# Minibinder designs against catechol 2,3-dioxygenase

The starting design was a 66-residue minibinder that rested two helices against bacterial catechol 2,3-dioxygenase. All structures and binding outcomes here were computed, not measured.

Target sequence: MDLKLHHVNYSTKNVKALSDFYKSLFNLTPAHAGAHTQIVSQGYDGQVEFLTDGTTEFHIAPQDLGVAFRTKQSLNPLDRGHIAFRTDDIEAFKTMLNEKGIQFADYGVWAVGGWYQIFLQDPDGTIIEVHQVDYKEAG

Starting design: GQEAKDLIEWLLRQKAQGYFMTEEQMRELLREYMPPDKADRIAELIMAEENDDIDAVVERIARAVL

Co-folded model of the target and the binder:
């Protein structure tokens, strides 16, 4: 399985102000693609602004301190932001985490259509997302 | 009600696992579920709590504040 850094997520009380800051200083522009298909019915309805520098995505997301409580999850990906990796095989990644005894929060296809998302912490408490796009359950 | 107790339990379990928010963030979250004076008192009690019997702590805090 391949793993590549895909985006940085920011959790903010003011999406417009933070987005304008990054656009102005770092020349970020709106990202386009499947990232525009938010699922807003599964515990998080914040309107995310998806930006890019042409290589990496920057997700400017409304902070939500209660999303993990509402979704019965052990980690909140939207209280302080996270870094995100993309994989071509999320099931292999979850198996590796289980074999290593590493805890993770399994959100499934949750906030973005077709993205299977999980979240974990590094030893210093940084929240890490790992996701697979175009996820389809095996038939 | 029970939703407030469920949130208190959830916050205590987060703190016990080392996944915790600041007291200010905890107050903000609790205020979505109860009046501000109760939310602030519960946040203070959760932050000060050292007993790892989560079920007993939840009942004690709920009885004292809710």
């Amino acid at each position: 399985m391949d793993l590549k850094l895909h985006h940085v997520n920011y959790s903010t009380k003011n999406v417009k102000a933070l987005s304008d800051f990054y656009k102005s200083l770092f020349n970020l522009t709106p990202a386009h693609a499947g990232a525009h298909t938010q699922i807003v019915s599964q515990g998080y309805d914040g309107q995310v602004e998806f930006l890019t520098d042409g290589t990496t995505e920057f997700h400017i997301a409304p902070q939500d301190l209660g999303v993990a409580f509402r979704t019965k999850q052990s980690l909140n990906p939207l209280d302080r932001g996270h870094i995100a990796f993309r994989t071509d095989d999320i099931e292999a990644f979850k198996t590796m985490l289980n074999e290593k005894g590493i805890q993770f929060a399994d959100y499934g296809v949750w906030a973005v259509g077709g993205w299977y998302q999980i979240f974990l912490q590094d030893p210093d408490g940084t929240i890490i997302e790992v996701h697979q796009v175009d996820y389809k359950e095996a038939g | 009600g029970q939703e407030a107790k469920d949130l208190i339990e959830w916050l205590l379990r987060q703190k016990a696992q080392g996944y915790f928010m600041t007291e200010e963030q905890m107050r903000e979250l609790l205020r979505e579920y109860m009046p501000p004076d109760k939310a602030d008192r519960i946040a203070e009690l959760i932050m000060a709590e050292e007993n790892d019997d989560i079920d007993a702590v939840v009942e004690r805090i709920a009885r004292a504040v809710l």

Target residues are labelled as such, and all others belong to the binder. On helix 1, D6, L7 and W10 gathered around target F69. W10 also touched target A68 and hydrogen-bonded to the backbone of target Q73, while Q14 bonded to the backbone of target S74. On helix 2, Y33 met target F69, and Q25, E28 and L29 lay against target L65. E28 also formed a salt bridge with target K13, and L29 reached target G66. This was the first working design, the best so far, on which mutations were made and judged.

1. With E3→Q and L7→E, predicted binding weakened. L7 had rested on target F69, which E3 only grazed, and the mutant found no reliable placement. A carboxylate was probably a poor partner for that aromatic ring.

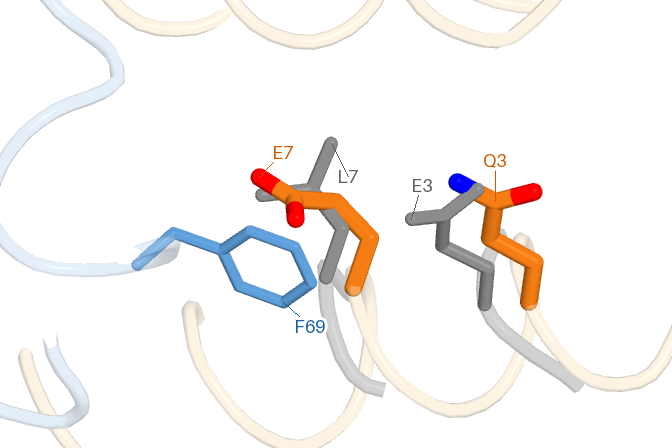
L7→E and E3→Q near target F69, with old side chains gray, new ones orange and target residues blue. The close-ups each come from a single predicted structure, whose polar contacts are dashed; the text goes by what most predictions agree on, which may be fewer bonds.

2. With Q14→S and Y19→W installed, the binder was predicted to be about equivalent. The shorter serine lost the hydrogen bond to the backbone of target S74, and the loop tryptophan only brushed target Q121. Q25 gained a bond to the backbone of target D79, perhaps compensating. Neither mutation was kept.

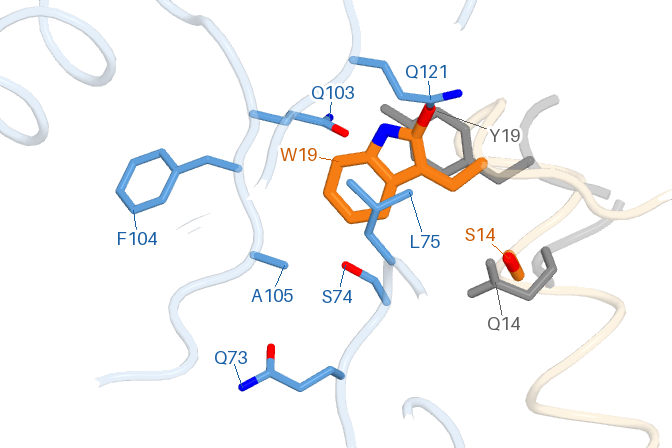
Y19→W and Q14→S near target S74, L75, Q103 and Q121.

3. E3→F with E28→D seemed to hurt modelled binding. No dependable complex emerged. Aspartate kept the charge of E28 but may have been too short to hold both target K13 and L65.

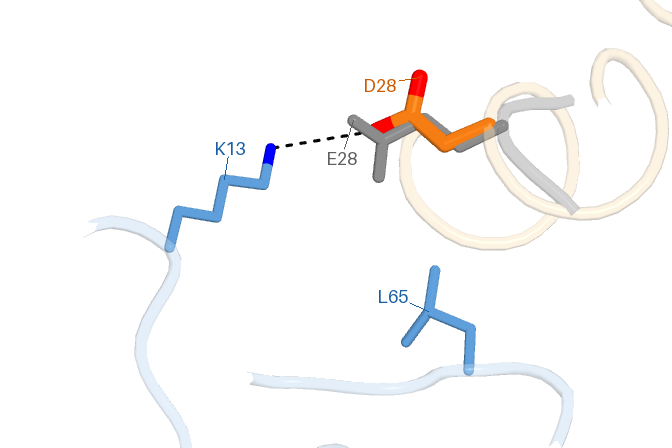
E28→D beside target K13 and L65.

4. In predicted binding, Y19→T with L29→Y was a step backward, and the docking became uncertain. Y19 had no steady contact to lose, so a plausible cause was the bulky tyrosine crowding target L65 and G66, where L29 had fitted.

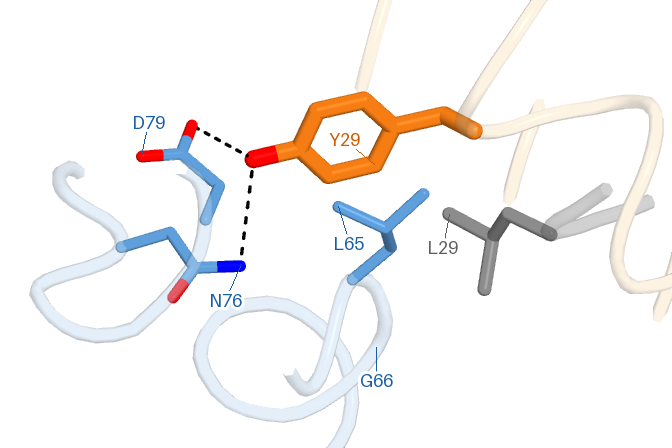
L29→Y near target L65, G66, N76 and D79.

5. Per the model, binding after W10→V and Y19→L moved downward. The binder could not be placed with confidence. Valine lacked both the broad ring that had covered target A68 and F69 and a side-chain donor for target Q73, which may explain the loss.

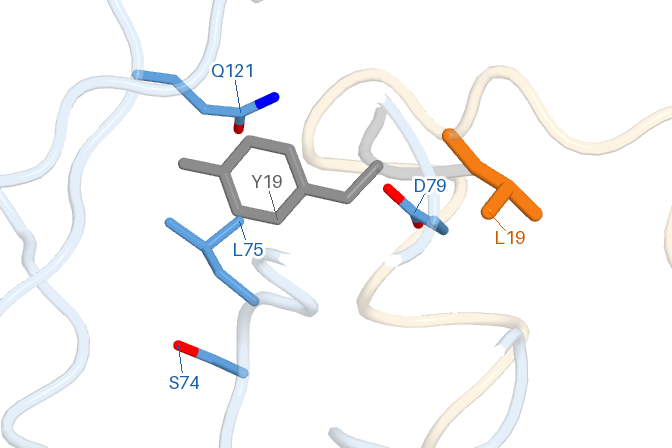
Y19→L near target S74, L75, D79 and Q121.

6. The complex bearing E3→K and L7→A was predicted to be looser, with no settled geometry. Alanine probably left too little nonpolar surface against target F69, though the charge reversal at position 3 could also have mattered.

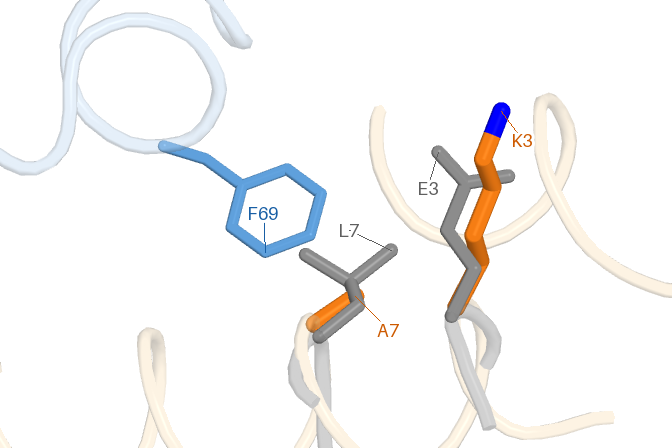
L7→A and E3→K beside target F69.

7. With Y19→N and L29→S, computed binding weakened, and no trustworthy arrangement was found. A small polar serine presumably could not replace leucine against target L65 and G66.

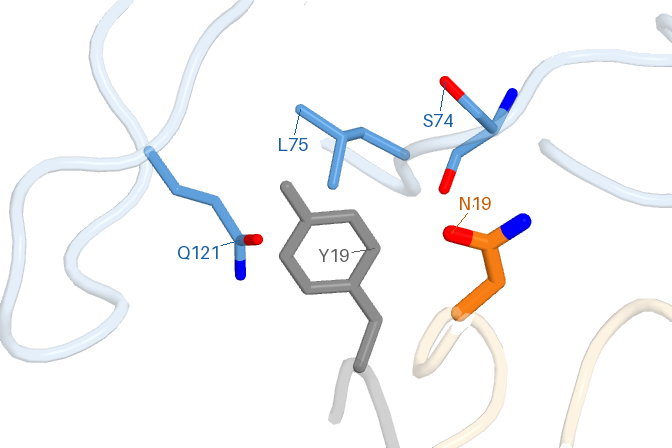
Y19→N near target S74, L75 and Q121.

8. With E28→D and Y33→L installed, the binder was predicted to be inferior. Its position was unresolved. Shortening E28 may have strained the salt bridge to target K13, while leucine removed an aromatic partner of target F69.

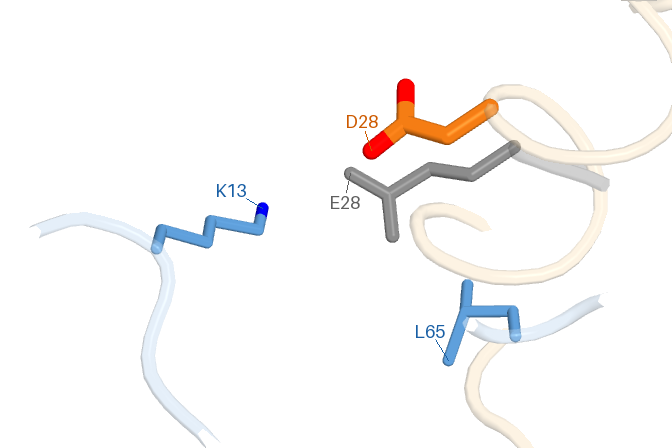
E28→D with target K13 and L65.

9. M21→L with L29→R appeared to hurt predicted binding, leaving no convincing pose. M21, in the loop, had only skimmed target L65. The likelier problem was a long, charged arginine where L29 had made nonpolar contact.

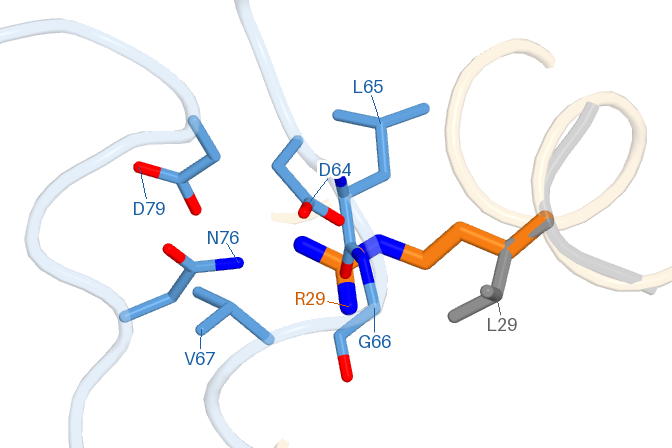
L29→R laid onto the earlier pose, near target L65, G66 and D79.

10. For modelled binding, M21→E with Y33→Q was a step back from the working design. The interface was too uncertain to read. Losing the Y33 ring beside target F69 may have cost more than losing the faint contact of M21 with target L65.

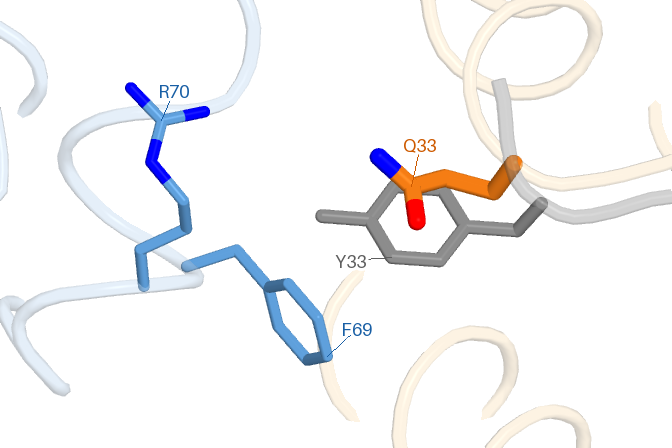
Y33→Q laid onto the earlier pose, beside target F69 and R70.

11. After D6→Q and L7→G, computed binding moved downward, with no reliable docking. Both original residues had leaned on target F69. Glycine offered no side chain for packing and may also have destabilized helix 1.

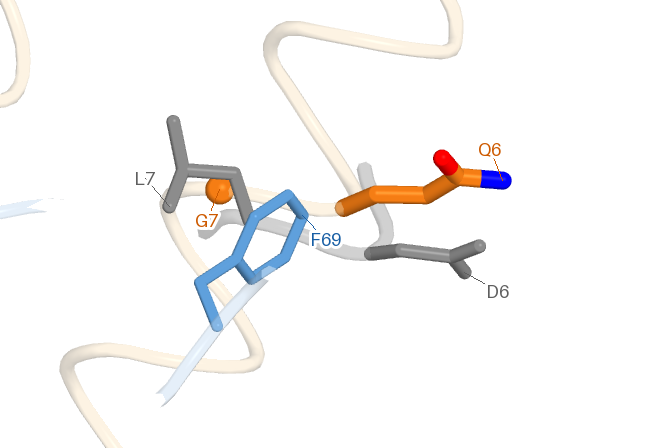
D6→Q and L7→G beside target F69.

12. The complex bearing F20→I and Q25→L was predicted to be far tighter. F20 had only grazed target R80, whereas I20 made backbone hydrogen bonds to target R80 and Q121 and nestled against target D124 and G125. Residue 25 moved from target L65 to target R80. Elsewhere, the backbone of Q17 bonded to target Q103, Y19 met target S74, and E32 met target L65, while E28 lost contact with target L65 and L29 with target G66. The smaller, β-branched isoleucine may have let the loop lie close enough to use its backbone, but neither mutation was tested alone. This became the working design.

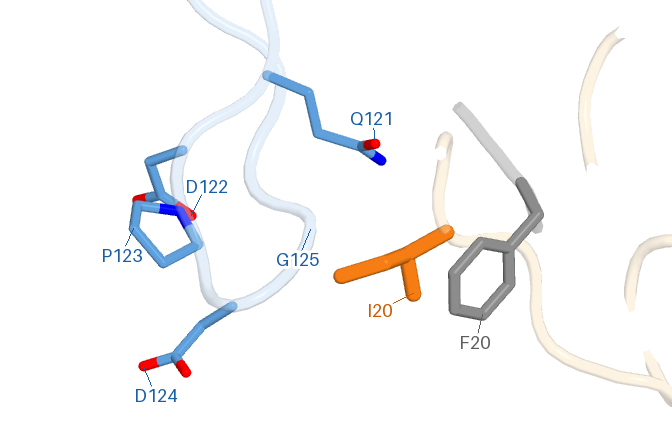
F20→I near target Q121, D124 and G125, with the old binder laid onto the new pose.

13. With L7→F and E28→F, predicted binding weakened sharply, and the binder had no clear placement. Phenylalanine at 28 could not form the salt bridge to target K13, and the larger side chain at 7 may have crowded target F69.

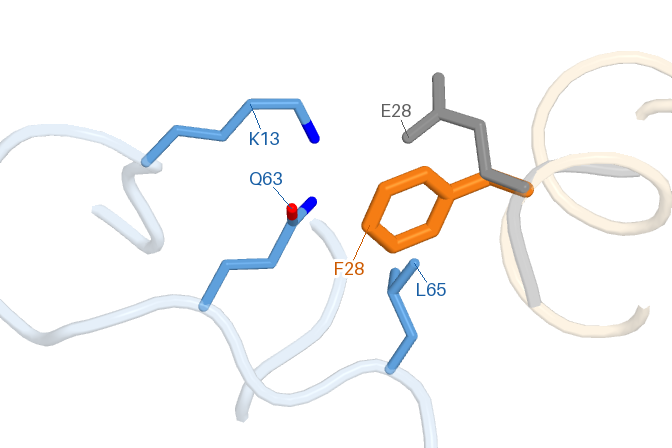
E28→F laid onto the earlier pose, near target K13, Q63 and L65.

14. With Y19→L and I20→V installed, the binder was predicted to be far inferior. In the working design, Y19 had hydrogen-bonded to target S74 and spread across target S74, L75, Q103 and Q121. Leucine kept only the packing against the first two. V20 retained both backbone bonds but lost contact with target D124. The smaller pair probably covered too little of this surface.

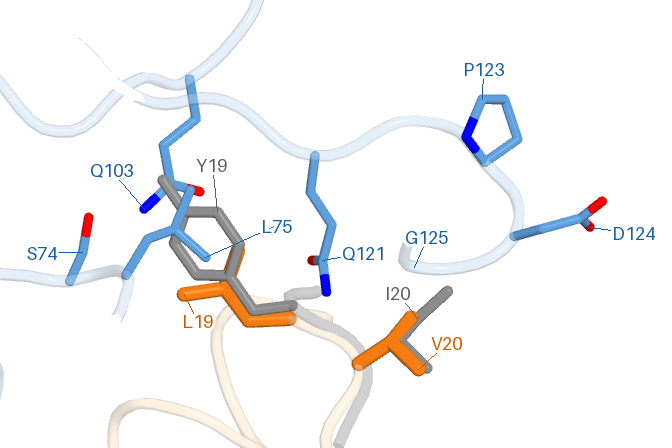
I20→V and Y19→L near target S74, L75, Q103, Q121 and D124.

15. Q17→L with E32→T seemed to hurt modelled binding badly. L17 kept the backbone bond to target Q103, but T32 lost hold of target L65, and L25 left target R80. E28 regained contact with target L65. Threonine may have suited helix 2 poorly, though these modest contact changes did not fully explain so large a drop.

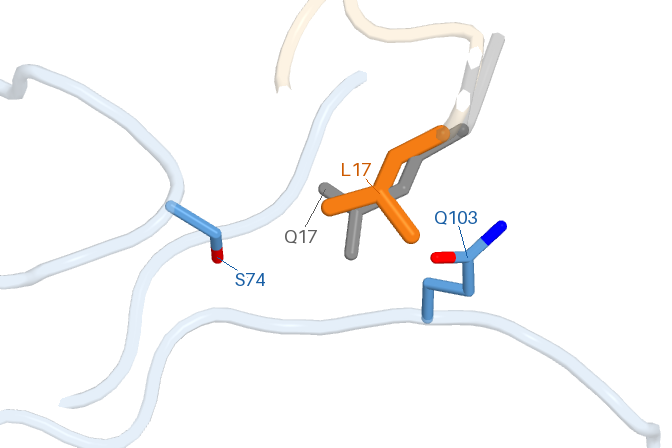
Q17→L beside target S74 and Q103.

16. In predicted binding, E28→M with Y33→K was a large step backward, and no credible complex formed. Methionine removed the charge paired with target K13, and lysine replaced a ring that had met target F69. Either could have been responsible.

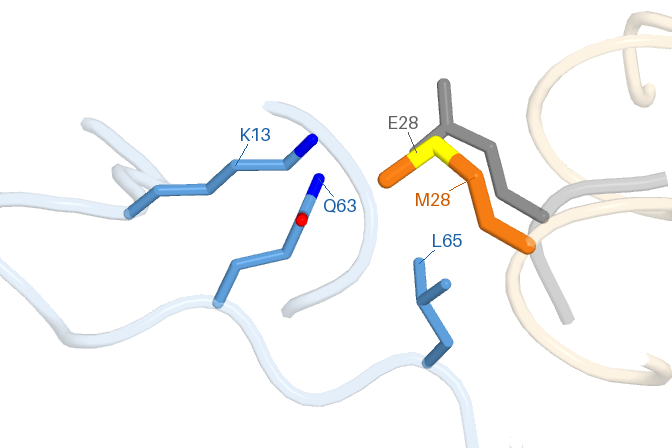
E28→M near target K13, Q63 and L65.

17. Per the model, binding after W10→M and I20→Q fell steeply, leaving the pose in doubt. Methionine probably could not reproduce the hold of W10 on target A68, F69 and Q73. Glutamine, polar and flexible, may have seated the loop less well against target D124 and G125.

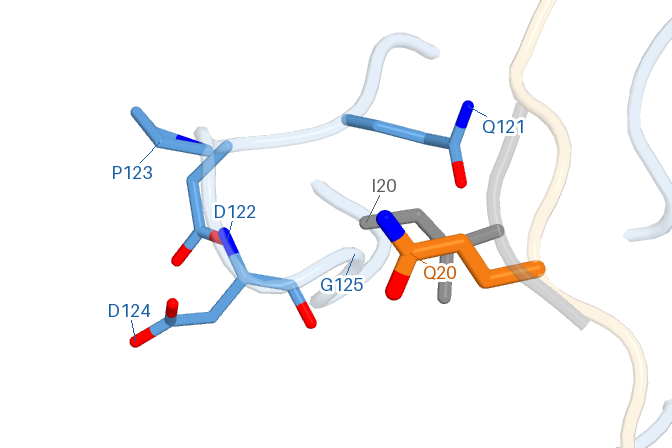
I20→Q near target Q121, D124 and G125.

18. The complex bearing Q14→E and Y19→F was predicted to be tighter. Q14 had bonded to the backbone of target S74. E14 both packed against and hydrogen-bonded to that serine, and also bonded to the backbone of target L75. F19 gave up the hydrogen bond to target S74 and the contact with target Q121, but still covered target S74, L75 and Q103 and added target F104. Q17 traded its backbone bond to target Q103 for a bond to target S74. Removing the tyrosine hydroxyl may have freed that serine for E14 and Q17, although the two mutations' effects were not separated. Both were kept.

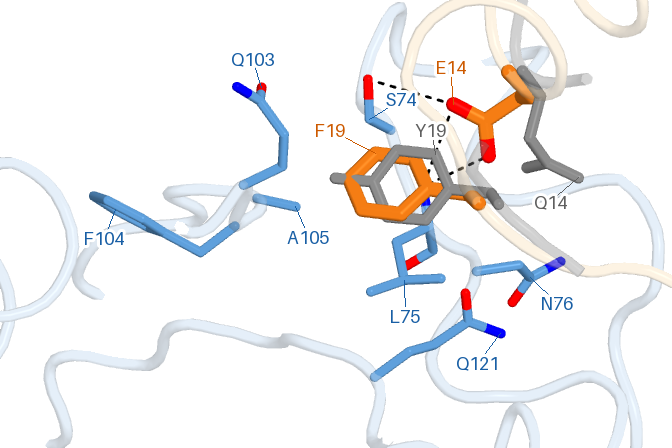
Y19→F and Q14→E near target S74, L75, Q103 and F104.

Design 18 was the best overall. It carried Q14→E, Y19→F, F20→I and Q25→L, had a confidently modelled interface, and was predicted to bind far better than the start.

Final design: GQEAKDLIEWLLREKAQGFIMTEELMRELLREYMPPDKADRIAELIMAEENDDIDAVVERIARAVL

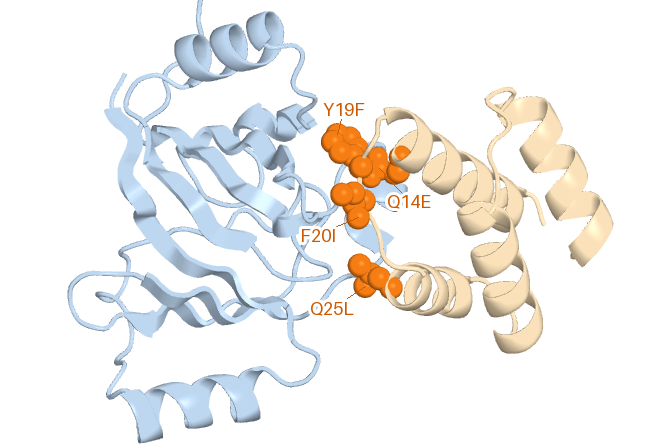
The final complex, with the target pale blue, the binder pale orange and side chains changed from the start as orange spheres.

Because mutations came in pairs, the preferences at single positions remained inferences. The predictions favored a largely nonpolar cradle for target F69, built from leucine at 7, tryptophan at 10 and an aromatic ring at 33, with E3 and D6 alongside. On helix 2, they favored a glutamate at 28 long enough to reach target K13, L29 and E32 against target L65, and leucine at 25 against target D79 and R80.

The predicted gains came as the loop and its neighbors engaged. The favored arrangement had isoleucine at 20, its backbone bonded to target R80 and Q121, and phenylalanine at 19 reaching target Q103 and F104. Polar side chains at 14 and 17 supplied hydrogen bonds around target S74. The predictions disfavored designs that removed the rings at 10 or 33, shortened or neutralized E28, trimmed the engaged loop residues, or replaced the leucines at 7 and 29 with anything charged, much smaller or bulkier.